# Nanobody variants against a Chromadorea CARD domain-containing protein

The target is a CARD domain-containing protein from Chromadorea.

Target sequence: MMSADSQTLPCSRPLADLRIEQAYHLDQLRSKLTGLDMRDLVPQLVARQVLRSQEMSEVYSKEKREDQVDKLIEILKTKNHWLGPLIDALIRSGQATLAKELLAISRTKNN

Starting nanobody, numbered sequentially along the chain: EVQLVESGGGLVQPGGSLRLSCAASGFTLEIVSMSWVRQAPGKGLEWVATIWIFLDMIDYVDSVKGRFTISRDNAKKSLYLQMNSLRAEDTAVYYCAAIGVDDSGPGEVSEYRGQGTLVTVSS

Every structure and outcome here is computed, with nothing measured in a lab.

## 1. S33K and L55K

The first variant puts lysines in place of the binder's Ser33, in CDR1, and Leu55, in CDR2. The starting design, our baseline, has no reliable pose on the target, so neither residue has contacts we can name.

Here the pair lowers predicted binding, and both changes are dropped. The variant has no reliable pose either, which leaves the decline unexplained.

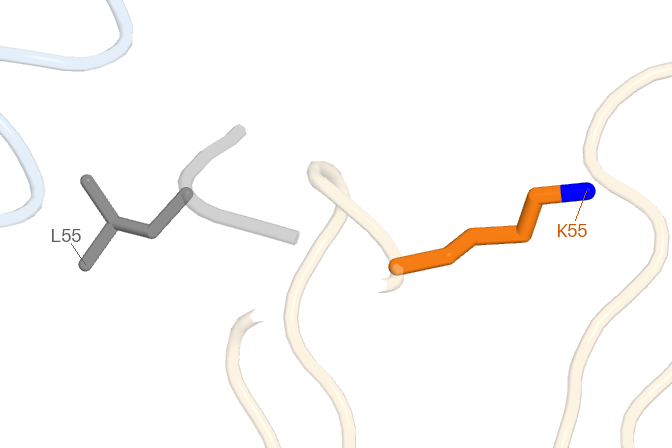
L55K, with the old side chain in gray and the new in orange; target residues, blue in these close-ups, are too distant to appear. Here and below, any dashes link polar atoms that lie close in one sampled model; some don't hold up in repeat predictions, and the text doesn't count them.

## 2. W52S and E108V

The binder's Trp52 in CDR2 shrinks to serine, while Glu108 in CDR3 becomes an uncharged valine. What either touches in the baseline is unknown.

Following these changes, the binder is predicted to bind more weakly, so the baseline stands. Losing a large aromatic surface could be costly, but with two changes and no dependable pose, neither can be singled out.

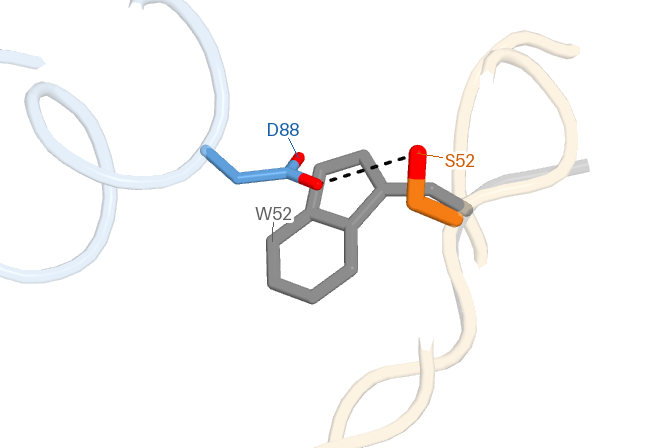
W52S on the binder, shown with target Asp88.

## 3. I58L

The binder's Ile58, a CDR2 residue with no established contacts, becomes leucine.

The computed call on I58L is neutral, and isoleucine stays. The binder's placement remains uncertain, though a similar result is reasonable for two hydrophobic side chains that differ only in branching.

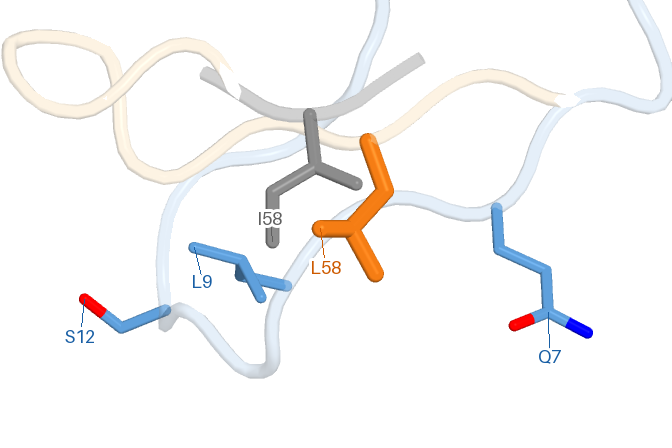
I58L with target Gln7, Leu9 and Ser12.

## 4. D59F and P106H

Phenylalanine replaces the binder's Asp59 in CDR2, and histidine replaces Pro106 in CDR3. Neither original residue has a known partner on the target.

With this pair, the modelled binding is looser, and the variant is set aside. It removes both a charge and a backbone constraint, but there is no trustworthy pose to show whether either matters.

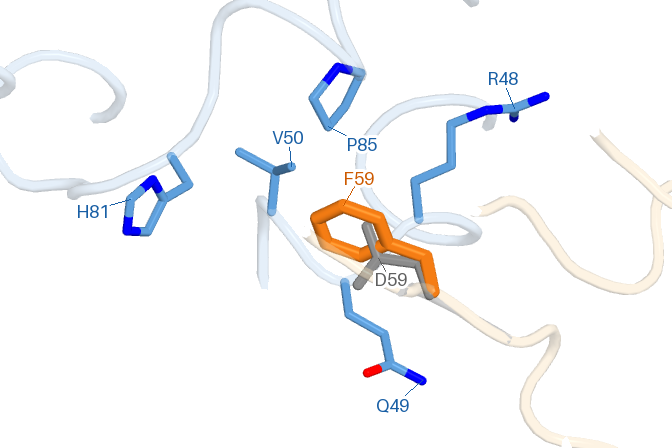
D59F with target Arg48, Gln49, Val50, His81 and Pro85.

## 5. S33T and L55F

The binder's Ser33 gains a methyl group as threonine, and Leu55 becomes an aromatic phenylalanine. Their baseline contacts are still undefined.

Together these changes may make the binder less potent, according to the prediction, so neither is kept. Both add bulk, but the variant does not settle into a clear pose and the cause stays open.

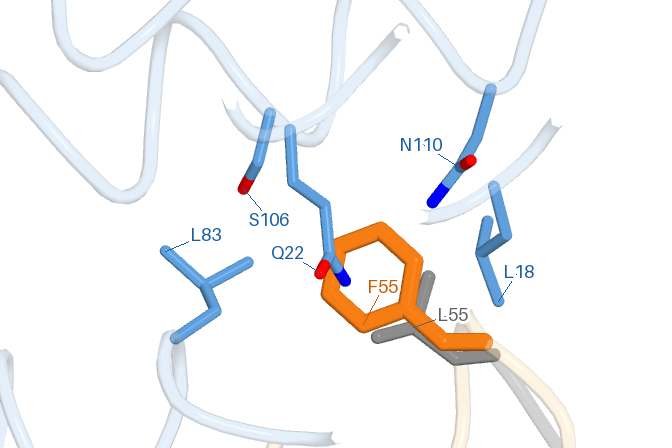
L55F with target Leu18, Gln22, Leu83, Ser106 and Asn110.

## 6. S104N

In CDR3, the binder's Ser104, which has no assignable contacts, becomes asparagine.

Predicted target engagement is comparable to the baseline's, and serine is retained. Exchanging one small polar residue for another leaves the binder without a convincing placement.

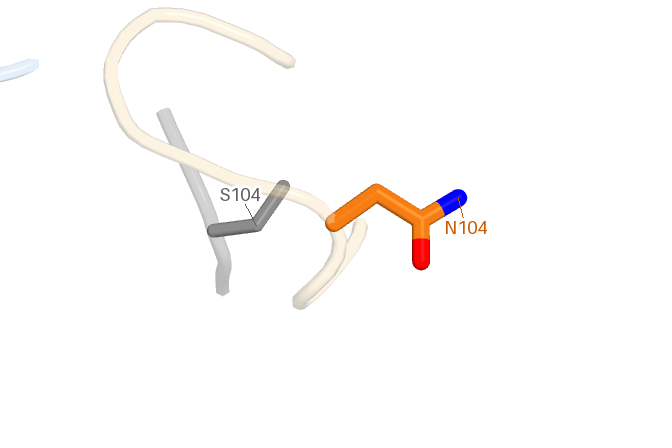
S104N, with no target residue near enough to draw.

## 7. I58T

The binder's Ile58 now becomes threonine, which keeps the branch next to the backbone but is smaller and carries a hydroxyl. Any partners of the isoleucine remain unknown.

Here I58T raises predicted binding and becomes the new baseline. The binder now has a credible pose, in which Thr58 only grazes target His81. So slight a contact does not explain the gain. Since leucine made little difference, the position may prefer something smaller or more polar.

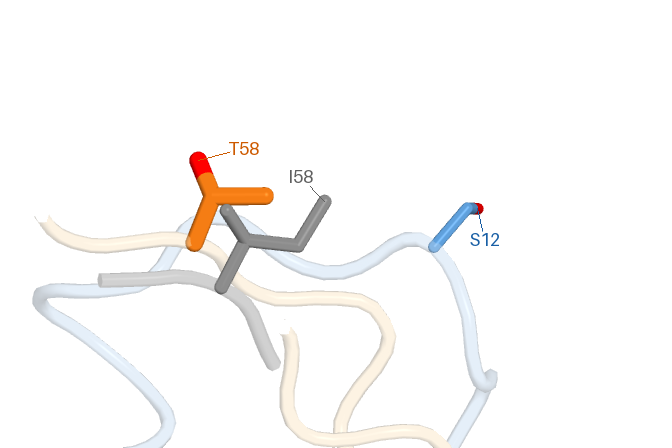
I58T with target Ser12.

## 8. F54Q

With Thr58 in place, the binder's Phe54 in CDR2 becomes glutamine. The phenylalanine ring rests against target Ile87, Leu103 and Ser106, all in helices.

Following F54Q, the binder is expected to bind more strongly, and the change joins the baseline. Gln54 keeps the contact with Leu103, and it both lies against target Arg107 and hydrogen bonds to it. Next door, binder Leu55 gains packing against Leu103. Glutamine probably suits this partly polar spot because it can pack with its carbon chain while its amide makes a bond that phenylalanine cannot.

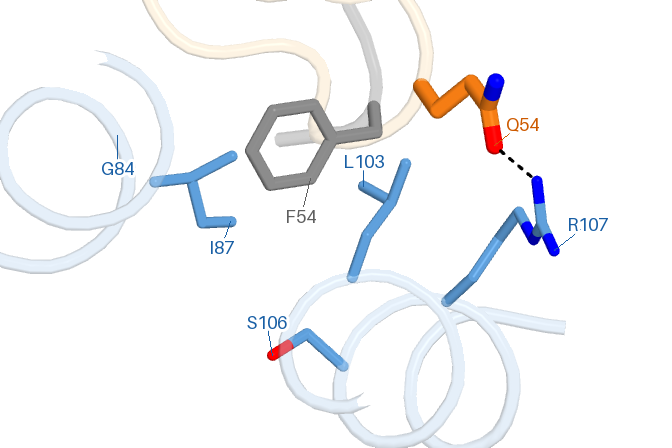
F54Q with target Gly84, Ile87, Leu103, Ser106 and Arg107.

## 9. T50D

The binder's Thr50 in CDR2 lightly touches target Arg48 and Asp88. Aspartate introduces a negative charge beside these oppositely charged residues.

The computed verdict on T50D is strongly unfavorable, so threonine stays. The variant no longer has a reliable pose. Repulsion from Asp88, or the cost of partly burying a carboxylate, may outweigh any attraction to Arg48.

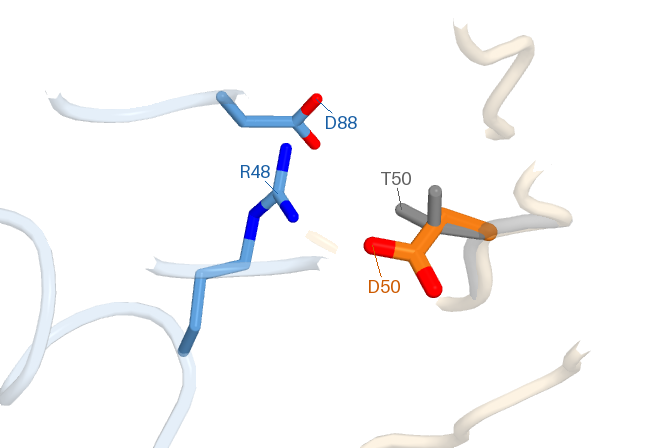
T50D with target Arg48 and Asp88.

## 10. S33F and S104N

The binder's Ser33, which hydrogen bonds to target Asp88, becomes phenylalanine. Its Ser104, which brushes target Lys100, becomes asparagine.

With these two changes, predicted binding is far looser, and both are discarded. No dependable pose remains. S33F is the likelier cause, since it trades a hydrogen-bonding hydroxyl for a bulky ring, whereas S104N alone was neutral. That earlier result came from a baseline without a clear pose, however, so it cannot settle the question.

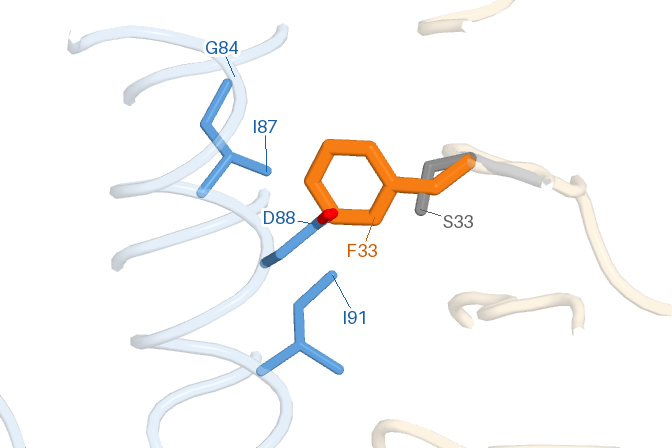
S33F with target Gly84, Ile87, Asp88 and Ile91.

## 11. D103Q

The binder's Asp103 in CDR3 makes only glancing contact with target Lys100. Glutamine lengthens the side chain and removes its charge.

D103Q is predicted to leave the binder about equally potent, and it is not carried forward. Gln103 forms a backbone-mediated hydrogen bond with Lys100. Elsewhere, binder Glu30 loses its salt bridge to target Arg107, and binder Val109 comes away from target Ala96. The gain and the losses may roughly cancel.

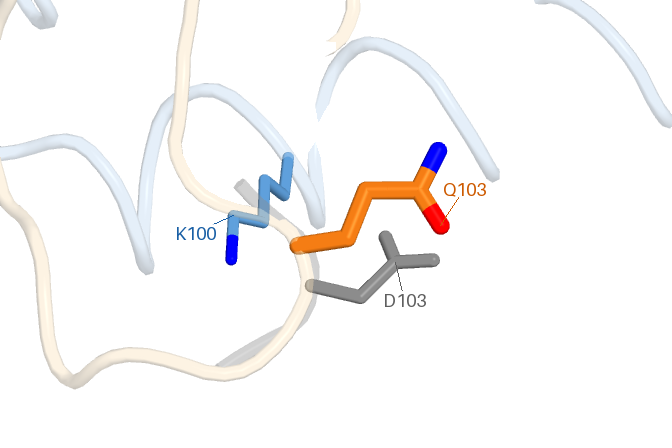
D103Q with target Lys100.

## 12. I99E and G100L

Two neighbors in the binder's CDR3 change together, Ile99 to glutamate and Gly100 to leucine. Ile99 nestles against target Asp88, Ile91 and Arg92, while Gly100 just reaches Ile91.

Modelled target engagement is reduced, and the baseline holds. The binder adopts a different pose, where Glu99 lies against target Arg48 and forms salt bridges with both Arg48 and Arg92, but also sits near the negative Asp88. Leu100 makes a backbone hydrogen bond to Arg92. The new bonds apparently fail to make up for lost packing and charge repulsion, though the two changes cannot be separated here.

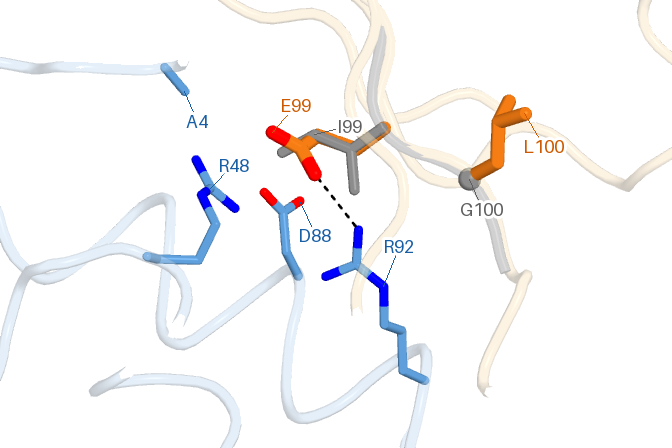
I99E and G100L with target Ala4, Arg48, Asp88 and Arg92.

## 13. Q54E and G100A

The binder's Gln54 becomes glutamate and Gly100 becomes alanine. Gln54 contacts target Leu103 and Arg107, hydrogen bonding to the latter, and Gly100 skims target Ile91.

Here the pair keeps predicted binding about steady, so the baseline is unchanged. Glu54 still leans on Arg107, but it loses the hydrogen bond and the Leu103 contact without gaining a salt bridge. Ala100 has no consistent target contact. These contacts do not explain why binding holds up.

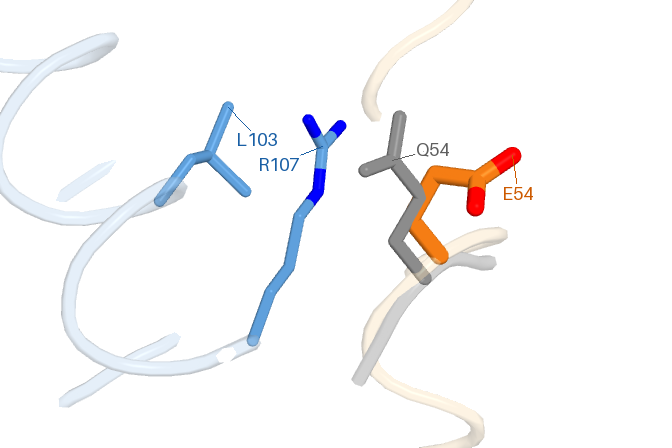
Q54E with target Leu103 and Arg107.

## 14. S35N and G100V

The binder's Ser35 in CDR1 becomes asparagine, and Gly100 becomes valine. Both begin with marginal contacts, Ser35 with target Arg48 and Gly100 with target Ile91.

Following these changes, the binder is predicted to bind more strongly, and both enter the baseline. Asn35 hydrogen bonds to Arg48, while Val100 still only grazes Ile91. CDR3 contacts also shift: binder Asp103 gains a salt bridge with target Lys100, binder Ser110 settles against Ile91, and binder Val109 loses its packing with target Ile91 and Ala96. Asparagine's longer reach may help, and valine may restrict a flexible loop, but neither change can take the credit alone.

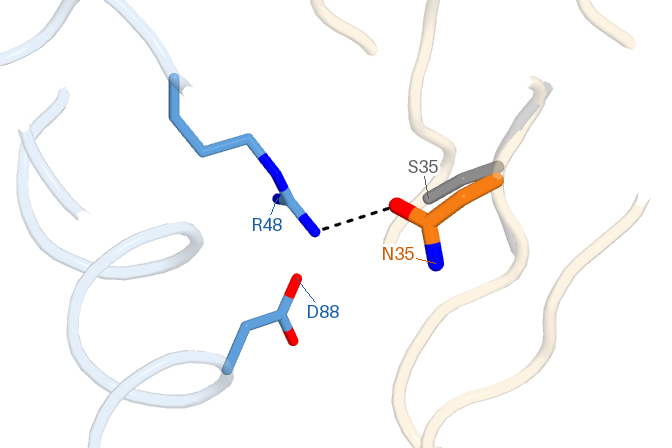
S35N with target Arg48 and Asp88.

## 15. L55K

In this baseline, the binder's Leu55 sits against target Leu103 and Ser106. Lysine now replaces it as a single change.

The computed call on L55K is strongly unfavorable, and leucine stays. The binder can no longer be placed with confidence. A charged side chain is probably a poor substitute for leucine against hydrophobic Leu103, and nearby target Arg107 may repel it. The decline in the first variant, which included L55K, is consistent with this.

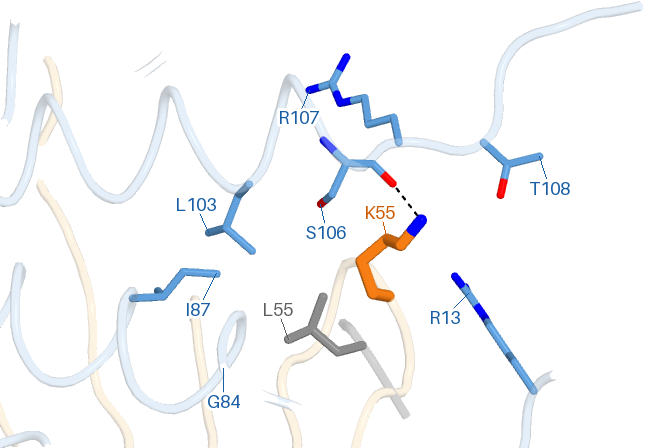
L55K with target residues including Ile87, Leu103, Ser106 and Arg107.

## 16. S33M

Methionine replaces the binder's Ser33, whose hydrogen bond to target Asp88 is still present in the baseline.

With S33M, modelled binding is much looser, and the change is rejected. The variant has no reliable pose. Methionine cannot stand in for the hydroxyl and probably needs more room than is available. The variants carrying lysine, threonine or phenylalanine here also fell behind, each alongside a second change. Threonine retains a hydroxyl, so small size may matter as well.

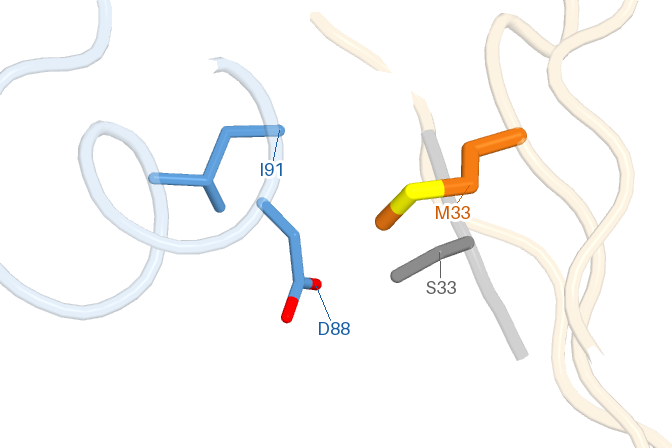
S33M with target Asp88 and Ile91.

## 17. I99E

The binder's Ile99 becomes glutamate, this time with Val100 beside it left alone. The isoleucine lies across target Asp88, Ile91 and Arg92, along one face of a helix.

I99E is expected to make the binder far less potent, so isoleucine remains. No convincing pose emerges. As in variant 12, the likely trouble is giving up nonpolar packing while bringing a negative charge toward Asp88, even with positive Arg92 close by.

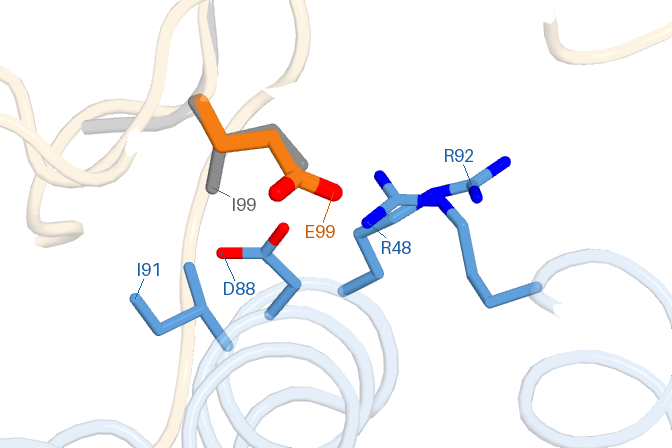
I99E with target Arg48, Asp88, Ile91 and Arg92.

## 18. E111D

The binder's Glu111 in CDR3 forms a salt bridge with target Arg92. Aspartate offers the same charge on a side chain one carbon shorter.

Predicted target engagement is comparable, and the baseline keeps glutamate. Asp111 preserves the salt bridge, which suggests that this pairing tolerates a small difference in reach.

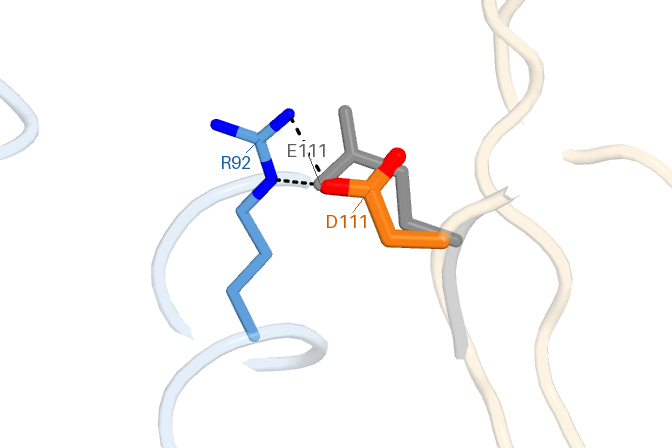
E111D with target Arg92.

## What this target wants from a binder

The best design is variant 14, which carries S35N, F54Q, I58T and G100V. It is predicted to bind far better than the start, with a confidently modelled interface.

Final sequence: EVQLVESGGGLVQPGGSLRLSCAASGFTLEIVSMNWVRQAPGKGLEWVATIWIQLDMTDYVDSVKGRFTISRDNAKKSLYLQMNSLRAEDTAVYYCAAIVVDDSGPGEVSEYRGQGTLVTVSS

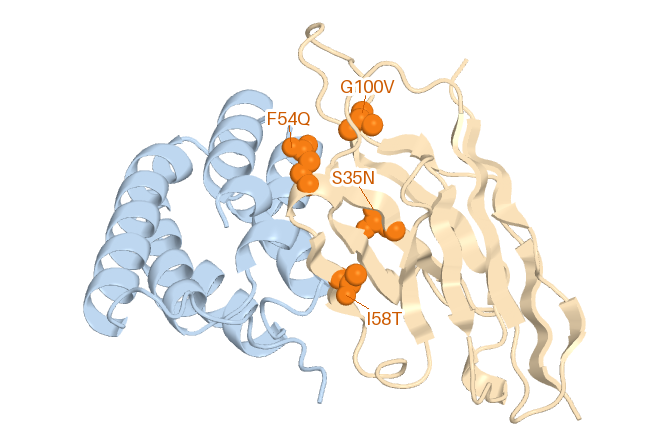
The final complex, with the target in pale blue, the binder in pale orange and side chains that differ from the start as orange spheres.

The predictions favor a close fit around the target helix bearing Asp88, Ile91 and Arg92. The binder's small Ser33 and aromatic Trp52 both hydrogen bond to Asp88. Trp52 also covers target Gly84 and Pro85 and bonds to the Gly84 backbone. Hydrophobic Ile99 on the binder spans the helix face, with Val32 and Ser110 adding packing against target Ile91.

On either side, the favored binder uses neutral polar groups to meet arginines: Asn35 and Thr50 for target Arg48, and Gln54 for target Arg107, where glutamate appears tolerable too. Nonpolar packing supports these bonds, with binder Trp47 against Arg48 and binder Leu55 against target Leu103. Framework residues Val61 and Asp62 engage target Gln49, and threonine is preferred to isoleucine or leucine at binder position 58.

Binder acids fit at Glu30, Asp103 and Glu111, which pair with target Arg107, Lys100 and Arg92 respectively, and either acid serves at 111. A nearby arginine is not enough reason to add one, though. The predictions argue against negative charge at binder positions 50 and 99, close to target Asp88, as well as against bulk at 33 and lysine at 55.